Client: My target is the WDR31 protein from Eumetazoa: MDVVTDICWVPGQQTVAQTGEDKVLKLWDARGLYVSCTFPQKQYIQTSCDVSRDGNYCLTTSNGFGGQGCEATLWDVRAMKAVCEYRGHRETASACAFLPPVLSQPLVATASHDCTVRIWDQNTQDCLCVQTLPVSGPLTALAGFDDASLCCSSFNTGVHLFHLDVTPEQKVNLIRKAQF

My starting design is a 63-residue minibinder: GRLKILKMPNAIILESDDGRFLLLAVRDKKGNVRYFLYDKKTEESEKLNFEEYMKYFFEIMNE

A model of the two together, with the target as the first chain:
Amino acid sequence: MDVVTDICWVPGQQTVAQTGEDKVLKLWDARGLYVSCTFPQKQYIQTSCDVSRDGNYCLTTSNGFGGQGCEATLWDVRAMKAVCEYRGHRETASACAFLPPVLSQPLVATASHDCTVRIWDQNTQDCLCVQTLPVSGPLTALAGFDDASLCCSSFNTGVHLFHLDVTPEQKVNLIRKAQF
Amino acid sequence: GRLKILKMPNAIILESDDGRFLLLAVRDKKGNVRYFLYDKKTEESEKLNFEEYMKYFFEIMNE
Repeated sequence: MDVVTDICWVPGQQTVAQTGEDKVLKLWDARGLYVSCTFPQKQYIQTSCDVSRDGNYCLTTSNGFGGQGCEATLWDVRAMKAVCEYRGHRETASACAFLPPVLSQPLVATASHDCTVRIWDQNTQDCLCVQTLPVSGPLTALAGFDDASLCCSSFNTGVHLFHLDVTPEQKVNLIRKAQF
Repeated sequence: GRLKILKMPNAIILESDDGRFLLLAVRDKKGNVRYFLYDKKTEESEKLNFEEYMKYFFEIMNE
């Protein structure tokens, strides 16, 4: 088994999603401690993962560079295959998150070594927001809160806190709240 | 609200049960750790010393 890059519990199940340097997303049965699903291998290392609240989808990110292999991938757990990709990052995508279900449309977030956080429409793959963090260096982690707060860690400039706002016109904004 | 401990390469973040406060420990590139209490309602942060940080840490963990 190659190096594990990320682990995430599947909500409401005894199942763990795992990414690794073998370029593969796997699901584990936590009760029996065996691999229950192996998804198709990507061309680049999968750097992080997240699981939707309903357990039906996984999200992974890739460690490419120069615009190649920098996508996030949405995986259908039941079909055991990729559904779509979110492309736009210019360097390694290092973190991902499904955003809270209370938002008016399903959204996902990604963070990258290109110093940006991107918000994507889960269904259309449109990039709805690009937030650049100047001088931050590579972004290294991303986490969302149930109240649509979003925090992102960076190599040079600490932790950045945002609030995700979706206007009635369906415009998506990240509002800067704090930096630590 | 469930207890949320978020671990990042350079930070540990705790959210209070009501979701109003974030308690942060952030490591800089030199290895120095800075501590903060952030109030989402007032949008203000307070720098903490370690004793104050631990006091809030245990208050949140005992919620």

How does it sit?

Consultant: Its strands lie against the target's. Binder Leu6 and Met8 cover target residues around Ala143, Leu22 meets target Phe145 and Leu161, and Leu24, Val26, Phe36 and Tyr38 gather around target Phe180. Salt bridges and hydrogen bonds complete the interface. Every structure and outcome here comes from computation, with nothing measured experimentally. Each step alters the best design so far, called the template.

Client: The first replacement is p.Val26Ile, where valine touches target Val159 and Phe180. What happens?

Consultant: It is predicted to diminish binding. Isoleucine keeps both contacts, but binder Asn10 loses its hydrogen bond to the target's Ser154 backbone. The extra bulk may nudge the binder aside.

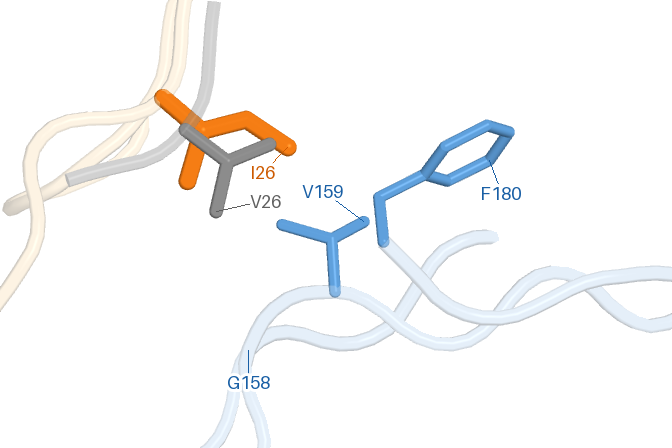
Replacement p.Val26Ile, with the old side chain gray, the new one orange, and target Val159 and Phe180 blue. Only one of the repeated predictions is pictured each time, with dashes for its possible hydrogen bonds; some don't hold up in repeat predictions, and the text doesn't count them.

Client: And p.Glu15Leu? Glutamate rests on target Phe145, near the similarly charged Asp147.

Consultant: The modelled interface deteriorates. Leucine keeps the Phe145 contact and removes the repulsion, but hydrogen bonds to target Ser154 and Asn156 vanish elsewhere, perhaps outweighing that relief.

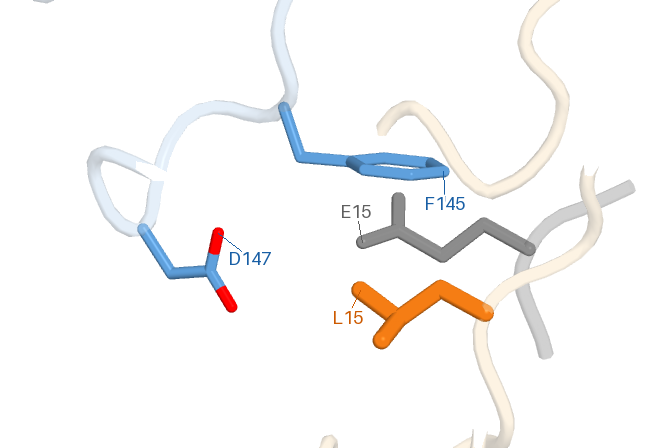
Replacement p.Glu15Leu beside target Phe145 and Asp147.

Client: What about p.Glu43Arg, where glutamate forms a salt bridge with target Lys177?

Consultant: That gives a poorer predicted binder. Arginine puts a positive charge beside the lysine, probably turning attraction into repulsion.

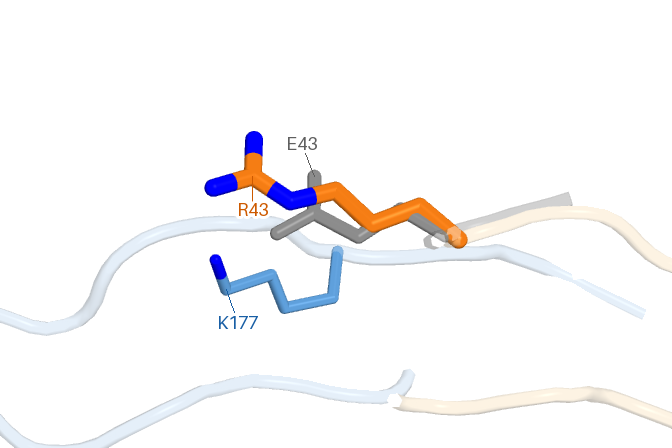
Replacement p.Glu43Arg beside target Lys177.

Client: Next come p.Met8Lys, p.Leu24Tyr and p.Tyr38Phe together. Methionine touches target Ala141, Leu142, Cys151 and Ser153; leucine, Phe180; and tyrosine, Leu161, Ala178 and Phe180.

Consultant: This variant is predicted to bind far worse, and cannot be placed reliably. Burying lysine's charge is a plausible cause, though the three effects cannot be separated.

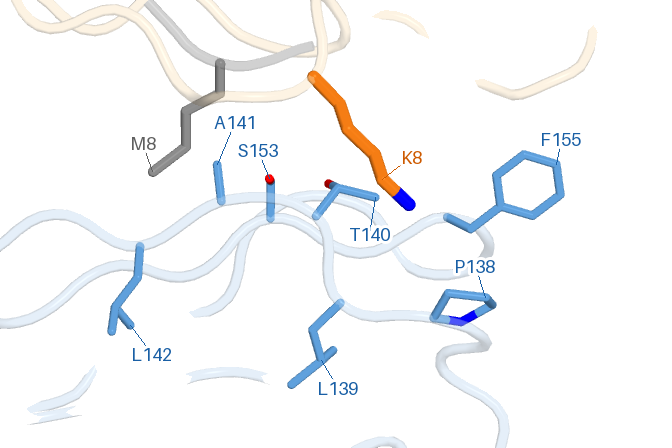
Replacement p.Met8Lys, overlaid on the earlier pose near target Ala141, Leu142 and Ser153.

Client: How about p.Lys29Leu? This loop lysine hydrogen-bonds to target Asn156.

Consultant: It is predicted to boost binding and enters the template. Leucine instead lies against target Phe155. Covering that ring may be worth more than a hydrogen bond for which water competes.

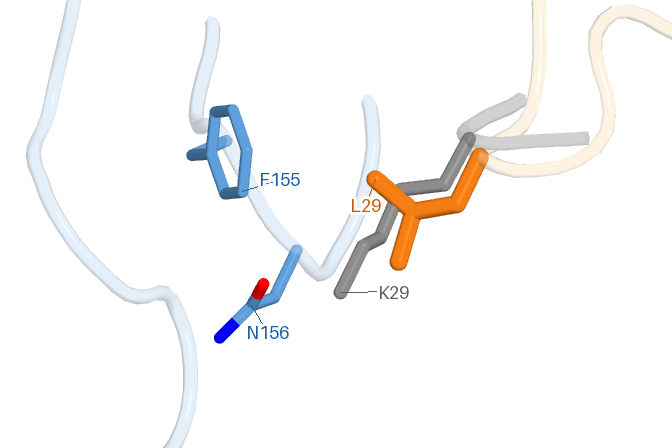
Replacement p.Lys29Leu beside target Phe155 and Asn156.

Client: What does p.Val26Phe do, at the contact with target Val159 and Phe180?

Consultant: The modelled interface deteriorates sharply. Phenylalanine keeps only Phe180, and binder Met8 loses target Ala141, Leu142 and Cys151. As with isoleucine, a larger residue seems to fit poorly.

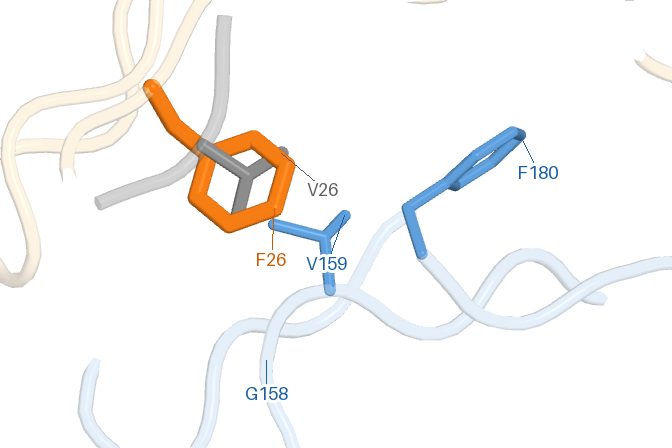
Replacement p.Val26Phe near target Val159 and Phe180.

Client: And p.Met8Leu, where methionine reaches target Ala141, Leu142, Cys151 and Ser153?

Consultant: It is predicted to bind worse. Leucine retains Ser153 and adds target Val159, but loses the rest. Its shorter, forked side chain probably cannot follow methionine's path.

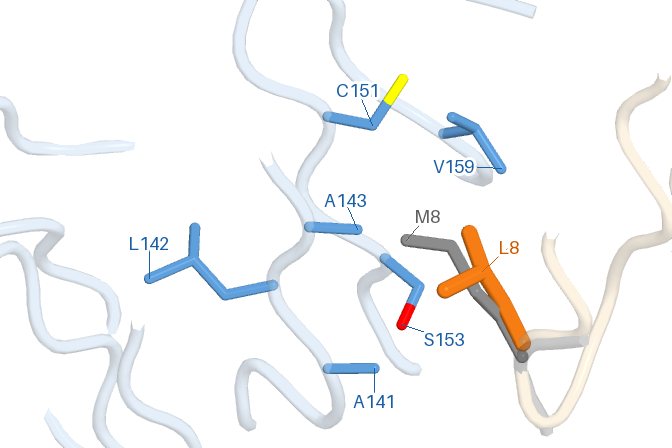
Replacement p.Met8Leu near target Ala141, Cys151, Ser153 and Val159.

Client: What of p.Leu22Gln? Leucine lies against target Phe145 and Leu161.

Consultant: The result is a much poorer predicted binder, with no dependable placement. A polar amide is probably ill suited to those oily neighbours.

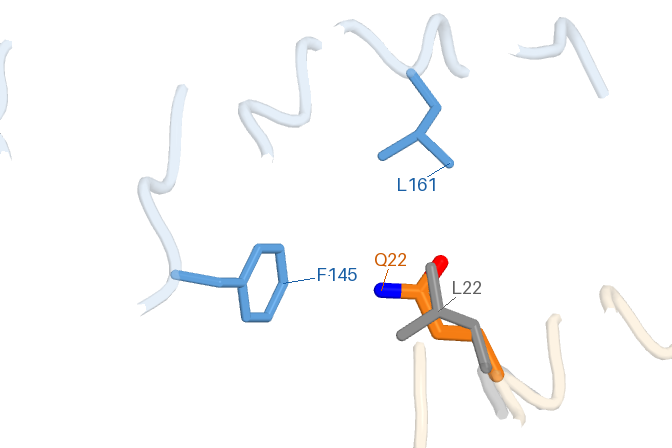
Replacement p.Leu22Gln with target Phe145 and Leu161.

Client: Back at methionine's patch around target Ala141 and Cys151, how does p.Met8Ile fare?

Consultant: Predicted binding diminishes. Isoleucine loses that packing and makes only a backbone hydrogen bond to target Thr140. Branching beside the backbone may hinder entry.

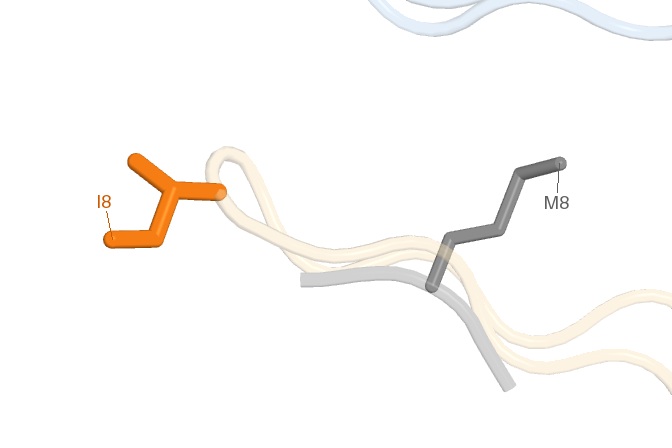
Replacement p.Met8Ile, with the old binder overlaid on the new pose.

Client: Suppose p.Met8Val comes with p.Lys40Phe? Methionine fills that same patch, and lysine pairs with target Asp147.

Consultant: Together they are predicted to diminish binding greatly. The binder shifts, valine only grazes target Thr140, and phenylalanine meets target Asp147, Ser149 and Leu161. Both the vacated patch and the lost salt bridge may contribute.

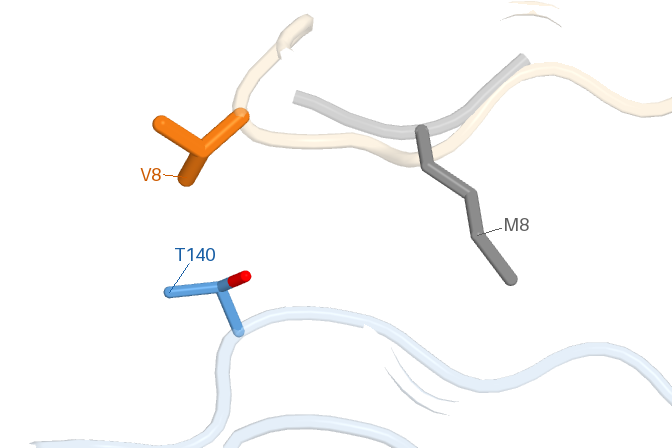
Replacement p.Met8Val near target Thr140, with the old binder overlaid on the new pose.

Client: And p.Leu6Val, where leucine touches target Ala143 and Phe145?

Consultant: The modelled interface improves, so Val6 joins the template. It keeps both contacts, while binder Ile13 now reaches target Cys151. The smaller side chain may let the strands settle closer.

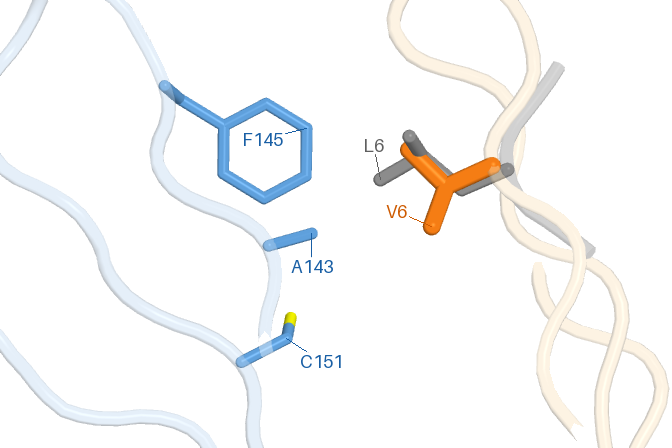
Replacement p.Leu6Val near target Ala143, Phe145 and Cys151.

Client: What about p.Met8Lys with p.Pro9Gly? Methionine occupies its usual patch, while proline brushes target Thr140, Ala141 and Ser153.

Consultant: This design is predicted to bind much worse. Lysine turns to target Asp6 and the backbones of target Thr5 and Thr47, glycine remains peripheral, and binder Val6 loses its contacts. The charge probably avoids the nonpolar patch, and glycine may loosen the loop.

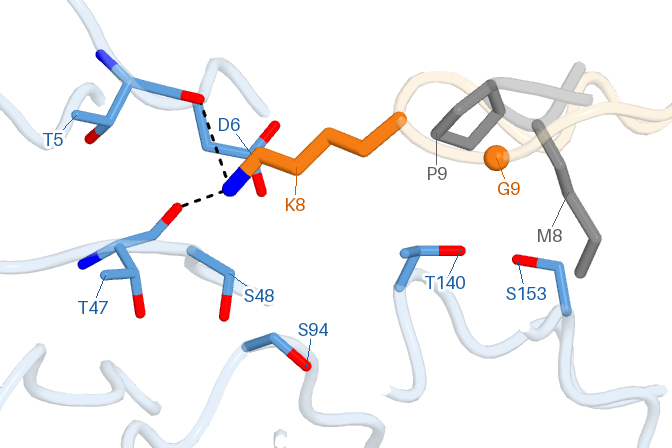
Replacements p.Met8Lys and p.Pro9Gly near target Thr5, Asp6 and Thr47, with the old binder overlaid on the new pose.

Client: Next are p.Met8Phe, p.Asp17Ala and p.Ser45Thr. Methionine sits as before, aspartate has no stable target contact, and serine skims target Phe180.

Consultant: They make a better predicted binder, and all three carry forward. Phenylalanine keeps methionine's partners and adds target Ala143, Cys152 and Val159. Threonine rests on Phe180, alanine stays uninvolved, and binder Lys4 gains target Phe145 and the Gly144 backbone. The ring plausibly fills the patch more completely, but its contribution is not isolated.

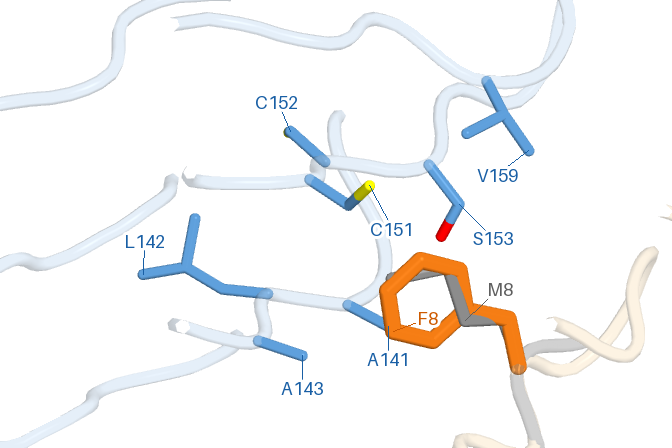
Replacement p.Met8Phe among target Ala141, Ala143, Cys151 and Val159.

Client: How about p.Leu3Pro with p.Phe58Glu? Neither original residue consistently touches the target.

Consultant: The pair is predicted to boost binding and joins the template. Neither new residue engages the target, and binder Phe8 loses target Val159, so the contacts do not explain the gain.

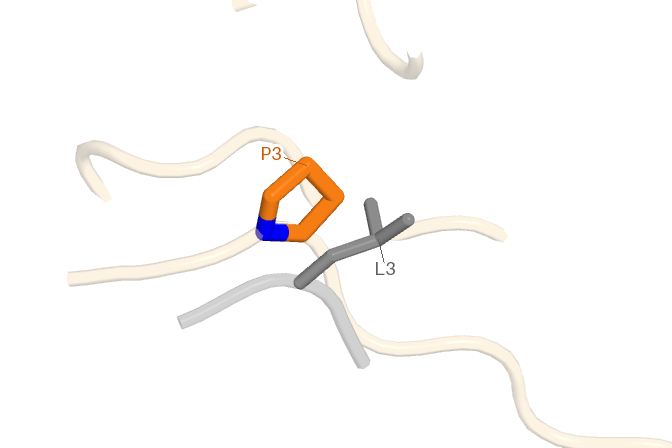
Replacement p.Leu3Pro, with no target residue near enough to draw.

Client: Now p.Ile13Gln, p.Val26Ile and p.Tyr38Leu? Isoleucine touches target Cys151; valine, Val159 and Phe180; and tyrosine, Leu161, Ala178 and Phe180.

Consultant: Predicted binding diminishes steeply, and the binder's position becomes uncertain. Ile26 is already unfavourable alone in an earlier template; added polarity and the missing ring may compound that.

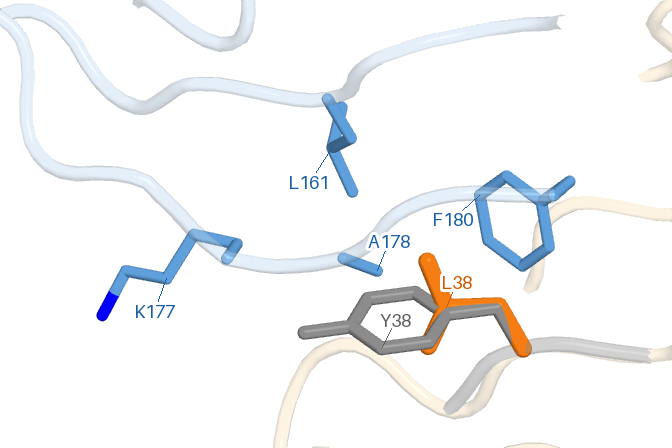
Replacement p.Tyr38Leu, overlaid on the earlier pose near target Leu161, Ala178 and Phe180.

Client: And p.Leu22Tyr, p.Phe36Tyr and p.Tyr38Asp? Leucine meets target Phe145 and Leu161, phenylalanine meets Phe180, and tyrosine spans Leu161, Ala178 and Phe180.

Consultant: The modelled interface deteriorates severely. Tyr22 adds target Cys151 and a hydrogen bond to Ser149, and Tyr36 keeps Phe180, but Asp38 retains only Phe180. Trading a ring for a charge on this hydrophobic surface may be the main cost, though any of the three could matter.

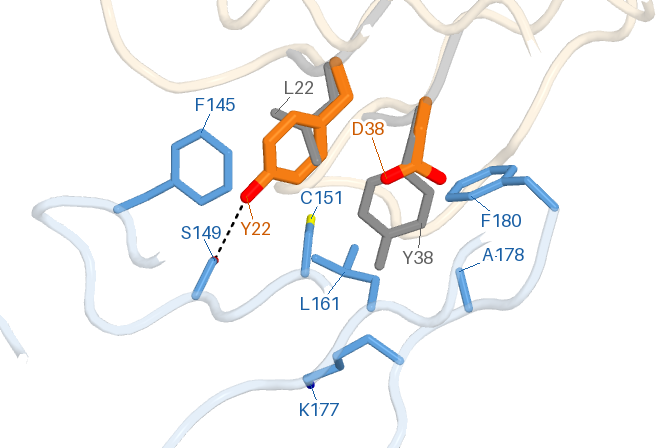
Replacements p.Leu22Tyr and p.Tyr38Asp near target Phe145, Ser149, Leu161 and Phe180.

Client: What does p.Lys40Asp do, given lysine's salt bridge to target Asp147?

Consultant: The variant is predicted to bind worse. Aspartate now faces a like charge, and binder Leu22 loses target Phe145. Repulsion is the likely reason.

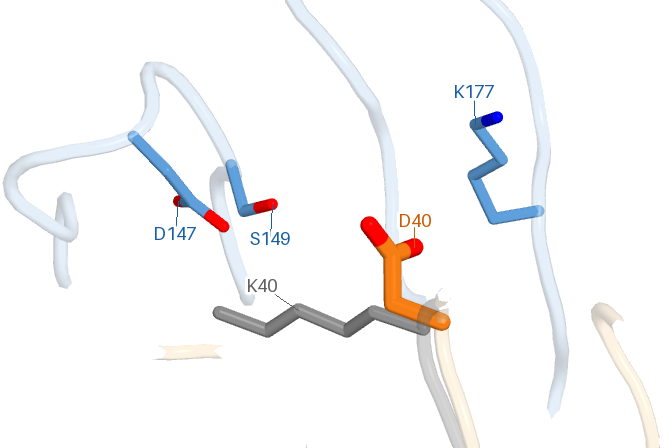
Replacement p.Lys40Asp near target Asp147, Ser149 and Lys177.

Client: Which design is best overall?

Consultant: The template carrying p.Leu3Pro, p.Leu6Val, p.Met8Phe, p.Asp17Ala, p.Lys29Leu, p.Ser45Thr and p.Phe58Glu. It is predicted to bind far better than the start, with a confidently modelled interface.

Its sequence is: GRPKIVKFPNAIILESADGRFLLLAVRDLKGNVRYFLYDKKTEETEKLNFEEYMKYFEEIMNE

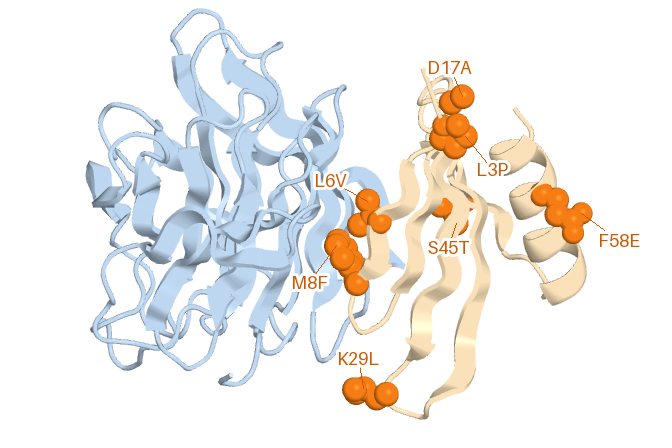
The final complex, with the target pale blue, the binder pale orange and the changed side chains as orange spheres.

Client: So what does this target want from a binder?

Consultant: The predictions favor a closely fitted hydrophobic face. Binder position 8 suits a long or aromatic nonpolar side chain against target Ala141, Leu142 and Cys151. Valine is preferred at 6, over target Ala143 and Phe145, and at 26, beside target Val159. Leucine suits 22, against target Phe145 and Leu161, and 29, against target Phe155. Binder Ile13, Leu24, Phe36 and Tyr38 look worth keeping, though that evidence comes only from combined replacements.

Around this face, the predictions favor a positive residue at 40 for target Asp147, a negative one at 43 for target Lys177, and glutamate over leucine at 15. They argue against reversing the charges at 40 and 43, enlarging 26, making 22 polar, or putting lysine or a branched aliphatic residue at 8.